The target is an antibiotic biosynthesis monooxygenase from Proteus, or possibly one domain of it. Its binding site is largely helical and extends onto strand and loop residues.

Target sequence: MIKVIAEDFIKSGSIETVLPLYQELVKASQQEALCISYDLFVDEKDPGHFIFIESWPNKEALDIHCNSEHFRRIIPMIKQYTKAESKITLVNSVFDKNID

Starting antibody Fv: VH: EVQLVESGGGLVQPGGSLRLSCAASGFKFSDFPMNWVRQAPGKGLEWVGEIFVYGGLGTTHYAESVKGRFTISRDDSKNSLYLQMNSLKTEDTAVYYCARLHLGGPNDPDNGYGMDPWGQGTTVTVSS VL: DIVMTQTPLSLSVTPGQPASISCKSSQSLLTSSGYTYLNWVLQKPGQSPQRLIYEVSNRASGVPDRFSGSGSGTDFTLKISRVEAEDVGVYYCMQILGLPTFGQGTKLEIK

Predicted structure:
Amino acid sequence: MIKVIAEDFIKSGSIETVLPLYQELVKASQQEALCISYDLFVDEKDPGHFIFIESWPNKEALDIHCNSEHFRRIIPMIKQYTKAESKITLVNSVFDKNID
Amino acid sequence: EVQLVESGGGLVQPGGSLRLSCAASGFKFSDFPMNWVRQAPGKGLEWVGEIFVYGGLGTTHYAESVKGRFTISRDDSKNSLYLQMNSLKTEDTAVYYCARLHLGGPNDPDNGYGMDPWGQGTTVTVSS
Amino acid sequence: DIVMTQTPLSLSVTPGQPASISCKSSQSLLTSSGYTYLNWVLQKPGQSPQRLIYEVSNRASGVPDRFSGSGSGTDFTLKISRVEAEDVGVYYCMQILGLPTFGQGTKLEIK
Repeated sequence: MIKVIAEDFIKSGSIETVLPLYQELVKASQQEALCISYDLFVDEKDPGHFIFIESWPNKEALDIHCNSEHFRRIIPMIKQYTKAESKITLVNSVFDKNID
Repeated sequence: EVQLVESGGGLVQPGGSLRLSCAASGFKFSDFPMNWVRQAPGKGLEWVGEIFVYGGLGTTHYAESVKGRFTISRDDSKNSLYLQMNSLKTEDTAVYYCARLHLGGPNDPDNGYGMDPWGQGTTVTVSS
Repeated sequence: DIVMTQTPLSLSVTPGQPASISCKSSQSLLTSSGYTYLNWVLQKPGQSPQRLIYEVSNRASGVPDRFSGSGSGTDFTLKISRVEAEDVGVYYCMQILGLPTFGQGTKLEIK
């Protein structure tokens, strides 16, 4: 079980432009056979700070996701609208739970 | 003007190593997946591998024929793509091209996905 | 890997006559997003490959209108309505739905 925290920092003038791209990415990613969960949130204090919270069974499933059509098309498009480098954190449960 | 220029090709013996470079200009290099494609003498095009960096995490993919022997890397601060080739075989003899995966964009009149542009190529010869 | 199969592998055409090249993929290149990830690439003698057609039927910038692409799913066709001497080269279909793969190439020559 792998949890992924992925953060994008979007230019303030580009938020409306990226929302349809994010919506498509989330929908397609949730339909991947190995996707446990894939959700996008926005920081309450910064409307340009988008945060993915994802769960995958293993690193192979995450690699399949990163090679998917929707990832390979959409993520680079969104990257053109960022104001800072995105951050990705791979995390594990501290207490060895079966919680996703 | 968008350009890709490969370098570092040469003659090497089987089992040897070589490092190819691809210098990019005219676009924001860090935004795009980058690819290596090769062409053996008198043969067709063969994809070698791809690299994309997102959030400091480099995602690389390789053709089965080169997996474990070739390593793709990039230095976005130098607008440069690299191919480290180890344990070279005679069947690795080819012209090696770098290519950008063209994404288009909301304001790009050519919105197609595909490899554009391609570099001029650099020749690798593996021979005893 | 998605296998791309071209026919014929070689064409010899009289100038002014049409040419047609077939490409078949081992699986559908159409996605739920509505994109079909089939491109055509031309490599002229002594030159690097260049994009010719993207997404089945769209001509890249500077490509003459005598070139047309068609097809769907797994079956695709590139047509040249009237072949000119400058059209000589090797034509590849390629897909980018998954990891990129190319057809074997079709060499076009002038009789």

Numbering is sequential along each chain; binder residues are marked VH or VL, and unmarked residues belong to the target. All structures and outcomes are computed estimates of the interface, untested by experiment.

## Mutant 1

VH G55Q, L57Y and G104L alter a leucine resting on Ile88 and glycines that graze Ser86–Ile88 and Gln80, respectively. Predicted affinity decreases. VH Gln55 hydrogen-bonds to Asp8, but packing against Ile75, Pro76 and Gln80 is lost elsewhere, suggesting that the added bulk unsettles the fit.

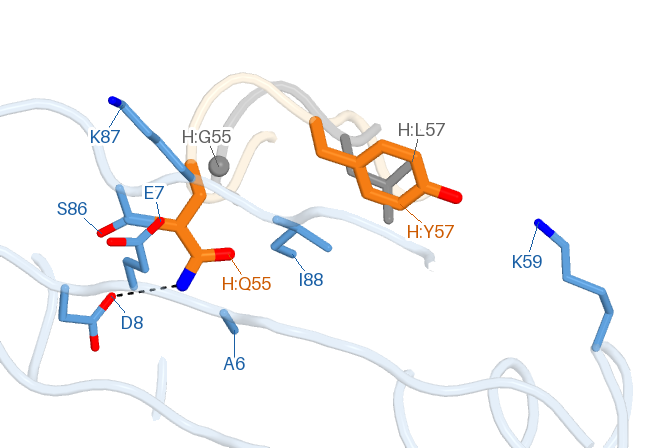
VH G55Q and L57Y near Asp8, Ser86 and Ile88, with old side chains gray, new ones orange and target residues blue. The close-ups each come from a single predicted structure, whose polar contacts are dashed; the text follows the consensus of the predictions, so the two can differ.

## Mutant 2

VH D31L, P33F and G56A accompany VL S33F. The original residues respectively contact Gln80, contact Pro76, skim Glu85 and Ser86, and hydrogen-bond to Arg73. Predicted binding is essentially unchanged, so the starting design remains the incumbent. New packing against Lys79, Arg72, Glu24 and Ala28 may be offset by losses at Arg73, Phe71 and Glu69.

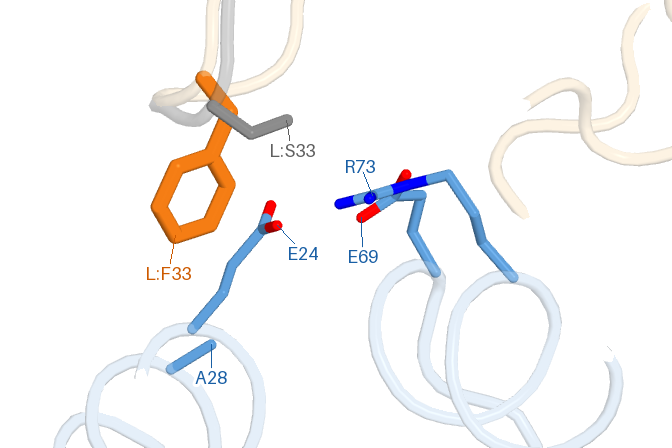
VL S33F with Glu24, Ala28, Glu69 and Arg73.

## Mutant 3

VH D31W, G105E and P106F replace an aspartate against Gln80, a glycine without a stable partner and a proline against Tyr81. Predicted affinity increases greatly, and this becomes the incumbent. VH Trp31 covers Lys79 and Gln80, VH Phe106 meets Pro76, Met77 and Gln80, and VH Glu105 forms a backbone hydrogen bond with Gln80. Aromatic rings plausibly suit the aliphatic portions of these helix residues, although no substitution can be credited alone.

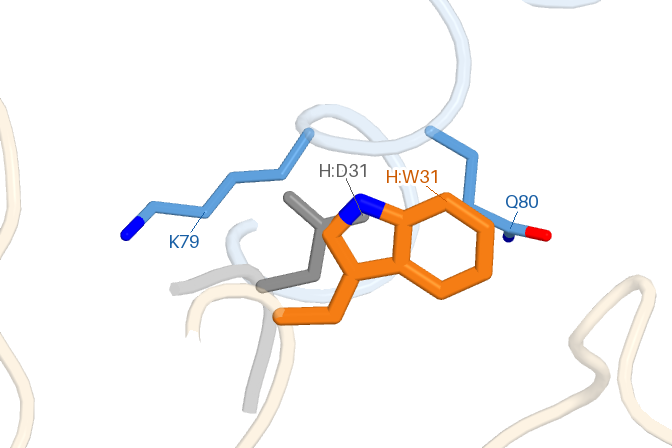
VH D31W beside Lys79 and Gln80.

## Mutant 4

VH W31Q removes the ring covering Lys79 and Gln80, while VL S33K replaces a serine now only brushing Glu24, Glu69 and Arg73. Predicted binding is weaker. The lysine forms a salt bridge with Glu24, but this apparently cannot repay the loss of several Lys79 contacts.

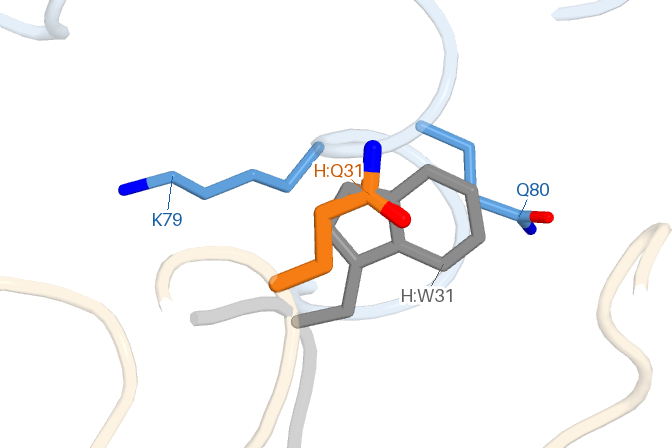
VH W31Q beside Lys79 and Gln80.

## Mutant 5

VH F52V and G104I are combined with VL G98D. The phenylalanine lies against Phe71, Ile75, Pro76 and Lys79; VH Gly104 grazes Arg73 and Met77, and VL Gly98 has a backbone hydrogen bond with Arg72. Predicted affinity decreases sharply. VH Ile104 reaches Met77, but the Arg72 bond disappears and VH Val52 has no stable contact, probably being too short.

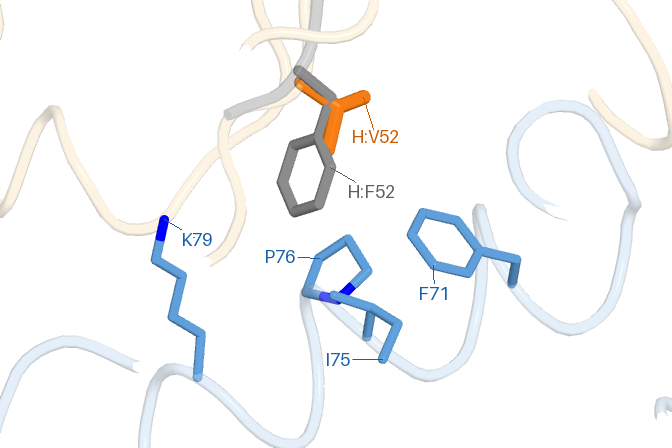
VH F52V with Phe71, Ile75, Pro76 and Lys79.

## Mutant 6

VH V53Y, G55R and L103F join VL Y37H. The old residues respectively make a backbone hydrogen bond with Lys79, skim Ser86–Ile88, contact Arg72 and Arg73, and hydrogen-bond to Glu69. The set is predicted to diminish binding. The last two positions keep their contacts and VH Arg55 gains packing, so the disengagement of VH Tyr53 from Lys79 is a plausible cause.

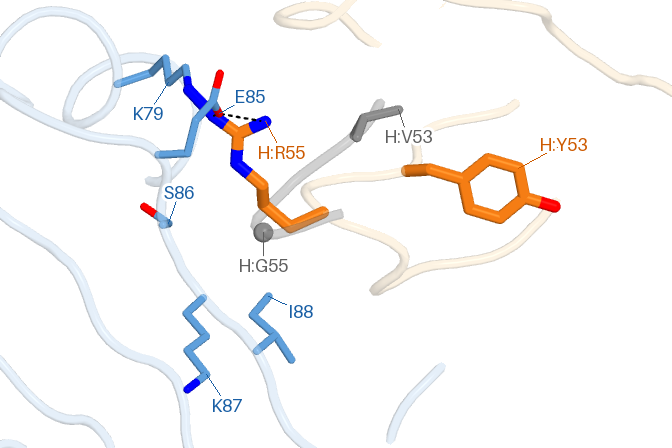
VH G55R and V53Y near Lys79, Ser86 and Ile88.

## Mutant 7

VH E50D and F52L shorten the salt-bridge partner of Arg72 and remove the ring against Pro76 and Lys79. VL G98A and P100G alter a backbone partner and a marginal neighbour of Arg72. Predicted binding is far weaker, and the complex cannot be placed reliably. Disturbed recognition of Arg72 is a possibility, but no contacts can confirm it.

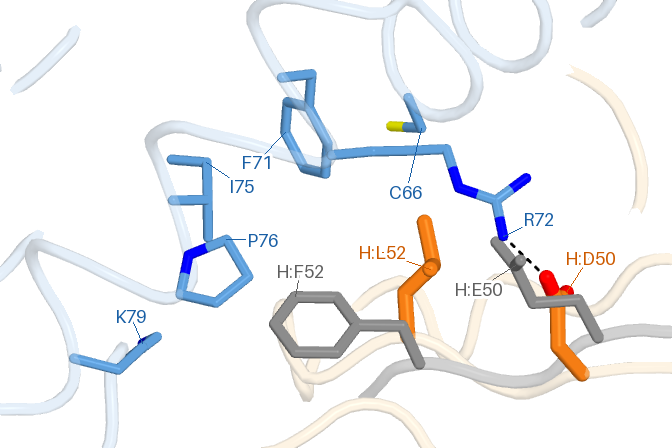
VH F52L and E50D with Phe71, Arg72, Pro76 and Lys79.

## Mutant 8

VH G56E and VL S33T change residues lightly touching the target, near Glu85 and Arg73 respectively, while VL Y37F deletes a hydroxyl where tyrosine hydrogen-bonds to Glu69. Predicted affinity decreases markedly. Both new VL residues engage Arg73, and several VH contacts with Lys79 vanish. Losing the Glu69 bond may help shift the pose.

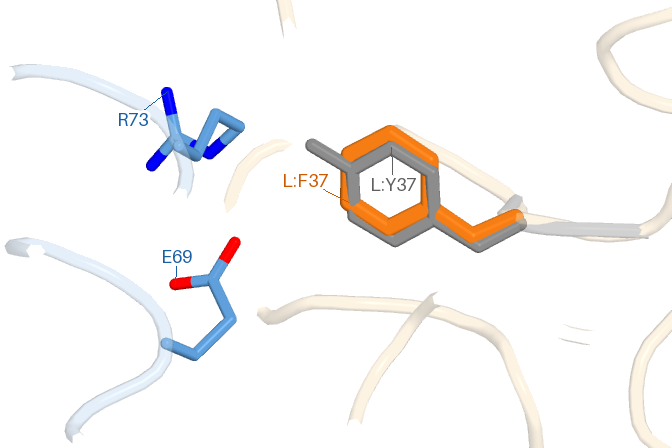
VL Y37F with Glu69 and Arg73, the old binder superimposed on the new pose.

## Mutant 9

VH E50R, G55Y, G56N and T59R replace the Arg72 salt-bridge partner, two glycines skirting Ser86 and a threonine against Cys66. Predicted binding is much weaker. No reliable pose emerges, though charge reversal opposite Arg72 would be expected to cause repulsion.

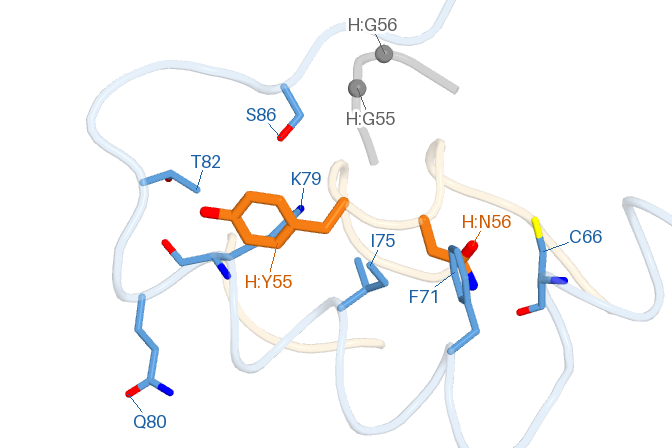
VH G55Y and G56N near Phe71, Lys79 and Ser86, the mutant superimposed on the earlier pose.

## Mutant 10

VH W31N and F106L remove the rings flanking Gln80, and VL I96T alters a backbone partner of Arg72. Together they are predicted to diminish binding severely. All three replacements make only faint contact, consistent with a need for large side chains along this helix.

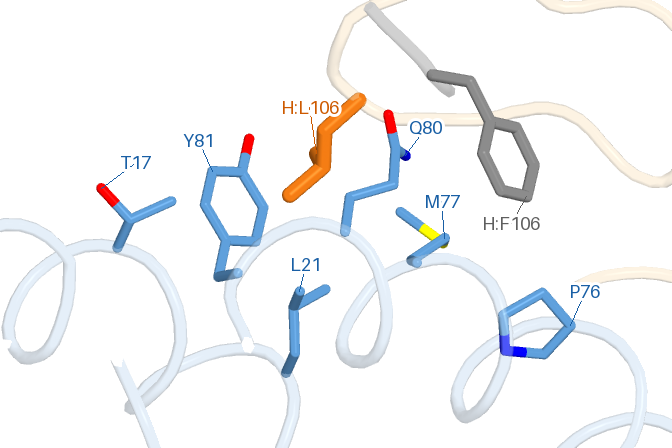
VH F106L with Pro76, Met77, Gln80 and Tyr81.

## Mutant 11

VH P33Y and V53N replace a proline against Pro76 and a valine sharing a backbone hydrogen bond with Lys79. Predicted affinity increases, and both are carried forward. VH Asn53 preserves the bond, while VH Tyr33 spans Pro76 and Arg72. This wider coverage may explain the gain, although phenylalanine made similar contacts in the neutral second mutant.

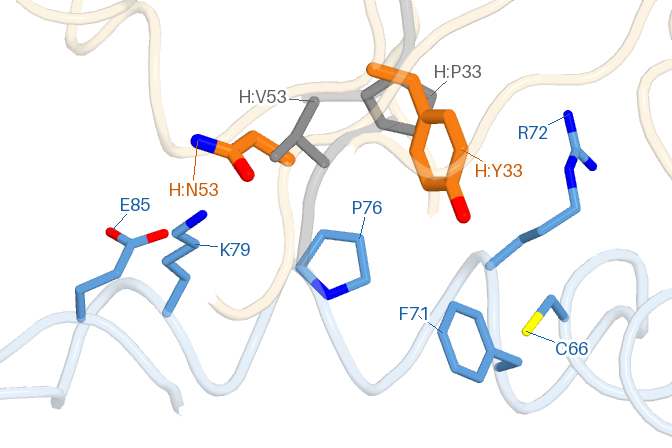
VH P33Y and V53N near Arg72, Pro76 and Lys79.

## Mutant 12

VH G55S, G56A and L103F affect a glycine skimming Glu85–Ile88, another with a backbone hydrogen bond to Glu85, and the leucine against Arg72 and Arg73. A large decrease in predicted affinity follows. VH Ser55 bonds to Lys79 and VH Ala56 meets Phe71, but VH Phe52 leaves Ile75, Pro76 and Lys79, suggesting a costly displacement of CDR-H2.

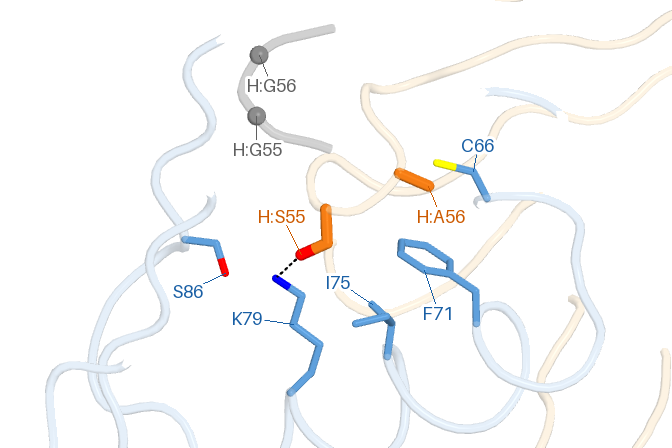
VH G55S and G56A near Phe71 and Lys79, the old binder superimposed on the new pose.

## Mutant 13

VH W31N, Y54W and L101D replace the ring over Lys79 and Gln80, a tyrosine bonded to Asp8 amid Phe71, Ile75 and Ile88, and a leucine grazing Arg72. Predicted binding is far weaker. VH Asp101 gains a salt bridge with Arg72, apparently outweighed by the lost Asp8 bond and reduced contact with Gln80.

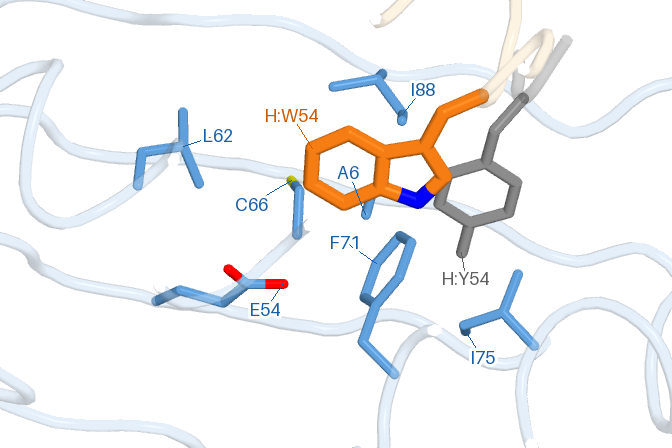
VH Y54W among Phe71, Ile75 and Ile88.

## Mutant 14

VH G56S and H102I replace the glycine bonded to Glu85 and a histidine without stable contact; VL T31S and Y35R replace residues against Glu69 and Arg73. The combination is predicted to boost binding and becomes the incumbent. VH Ser56 hydrogen-bonds to the Ile88 backbone, VH Thr59 reaches Phe71, and VH His61 bonds to Asn67. These gains may outweigh placing VL Arg35 near the like-charged Arg73.

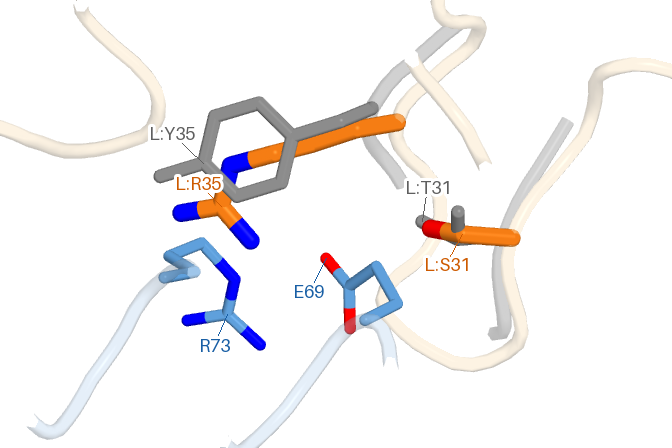
VL Y35R and T31S with Glu69 and Arg73.

## Mutant 15

VH N53L, Y54F and L101F change the hydrogen-bond partners of Lys79 and Asp8 and the leucine near Arg72. Predicted affinity decreases steeply. Both bonds disappear despite new helix packing, and VH Phe54 abandons the hydrophobic patch for Glu85. The tyrosine hydroxyl may therefore help position the loop.

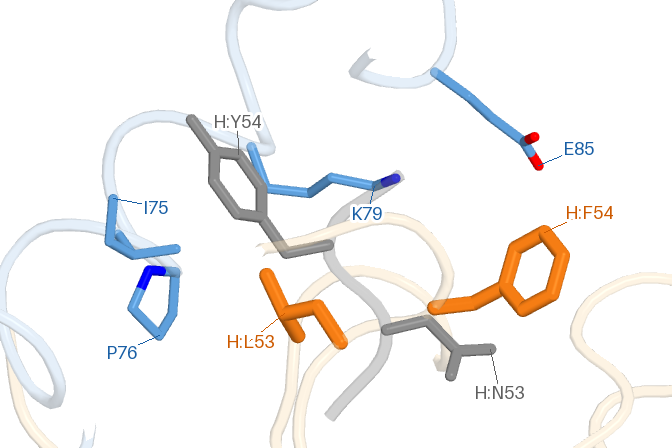
VH Y54F and N53L near Ile75, Lys79 and Glu85, the old binder superimposed on the new pose.

## Mutant 16

VH G104W enlarges a glycine brushing Arg73 and Met77, and VL Y37H replaces the tyrosine bonded to Glu69. Predicted binding is weaker. The histidine keeps that bond but loses packing. VH Trp104 covers Pro76, Met77 and Gln80, perhaps crowding a surface already served by VH Phe106, as neighbouring contacts lapse.

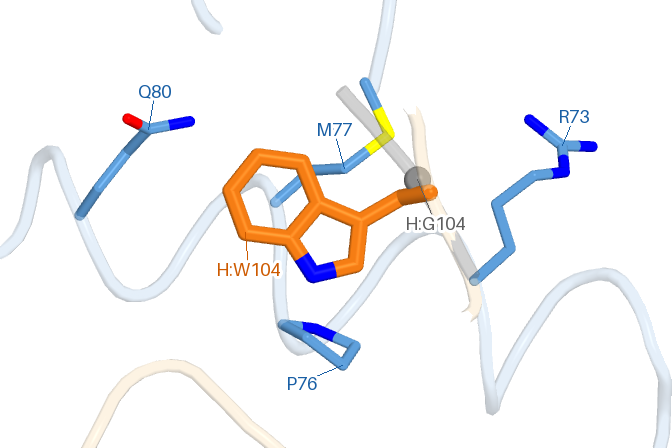
VH G104W with Arg73, Pro76, Met77 and Gln80.

## Mutant 17

VH S30Q and VL S33R replace serines that respectively graze Lys79 and hydrogen-bond to Glu69. Predicted affinity holds about level, and the incumbent stays. Added packing against Lys79 and Arg73 may be balanced by lost hydrogen bonds and repulsion between VL Arg33 and Arg73.

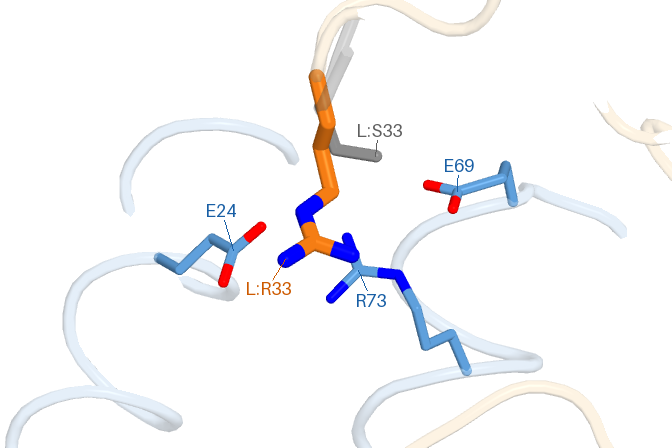
VL S33R with Glu24, Glu69 and Arg73.

## The resulting interface

The best design is Mutant 14, with far stronger predicted binding than the start. It carries VH D31W, P33Y, V53N, G56S, H102I, G105E and P106F, together with VL T31S and Y35R.

Final sequence: VH: EVQLVESGGGLVQPGGSLRLSCAASGFKFSWFYMNWVRQAPGKGLEWVGEIFNYGSLGTTHYAESVKGRFTISRDDSKNSLYLQMNSLKTEDTAVYYCARLILGEFNDPDNGYGMDPWGQGTTVTVSS VL: DIVMTQTPLSLSVTPGQPASISCKSSQSLLSSSGRTYLNWVLQKPGQSPQRLIYEVSNRASGVPDRFSGSGSGTDFTLKISRVEAEDVGVYYCMQILGLPTFGQGTKLEIK

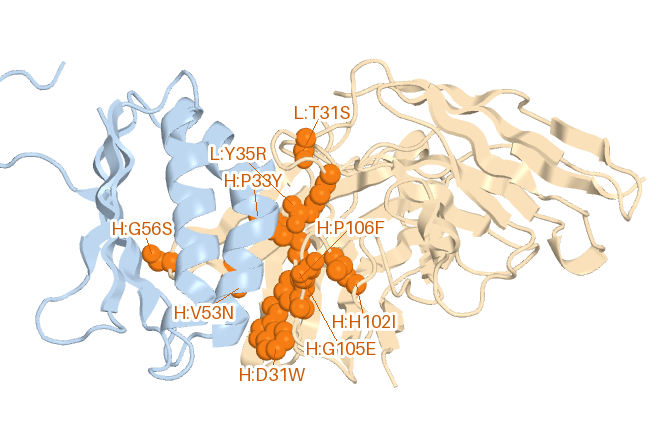
The final complex, with the target pale blue, the binder pale orange and side chains differing from the start as orange spheres.

The predictions favor aromatic side chains at VH positions 31, 33, 52 and 106, covering the helical surface from Arg72 to Gln80. They also favor specific polar partners: VH Glu50 and the CDR-L3 backbone for Arg72, VL Tyr37 for Glu69, and VH Tyr54 for Asp8, its ring lying among Phe71, Ile75 and Ile88. A small polar serine suits VH position 56, beside the Ile88 backbone.

Because substitutions were always combined, these preferences remain inferences. The models disfavor sets that replace VH Gly55 or VH Gly104, shrink the helix-facing aromatics, or shorten or reverse the charge of VH Glu50. New salt bridges or extra packing are not predicted to help when they come at the expense of established contacts with Lys79 and Gln80.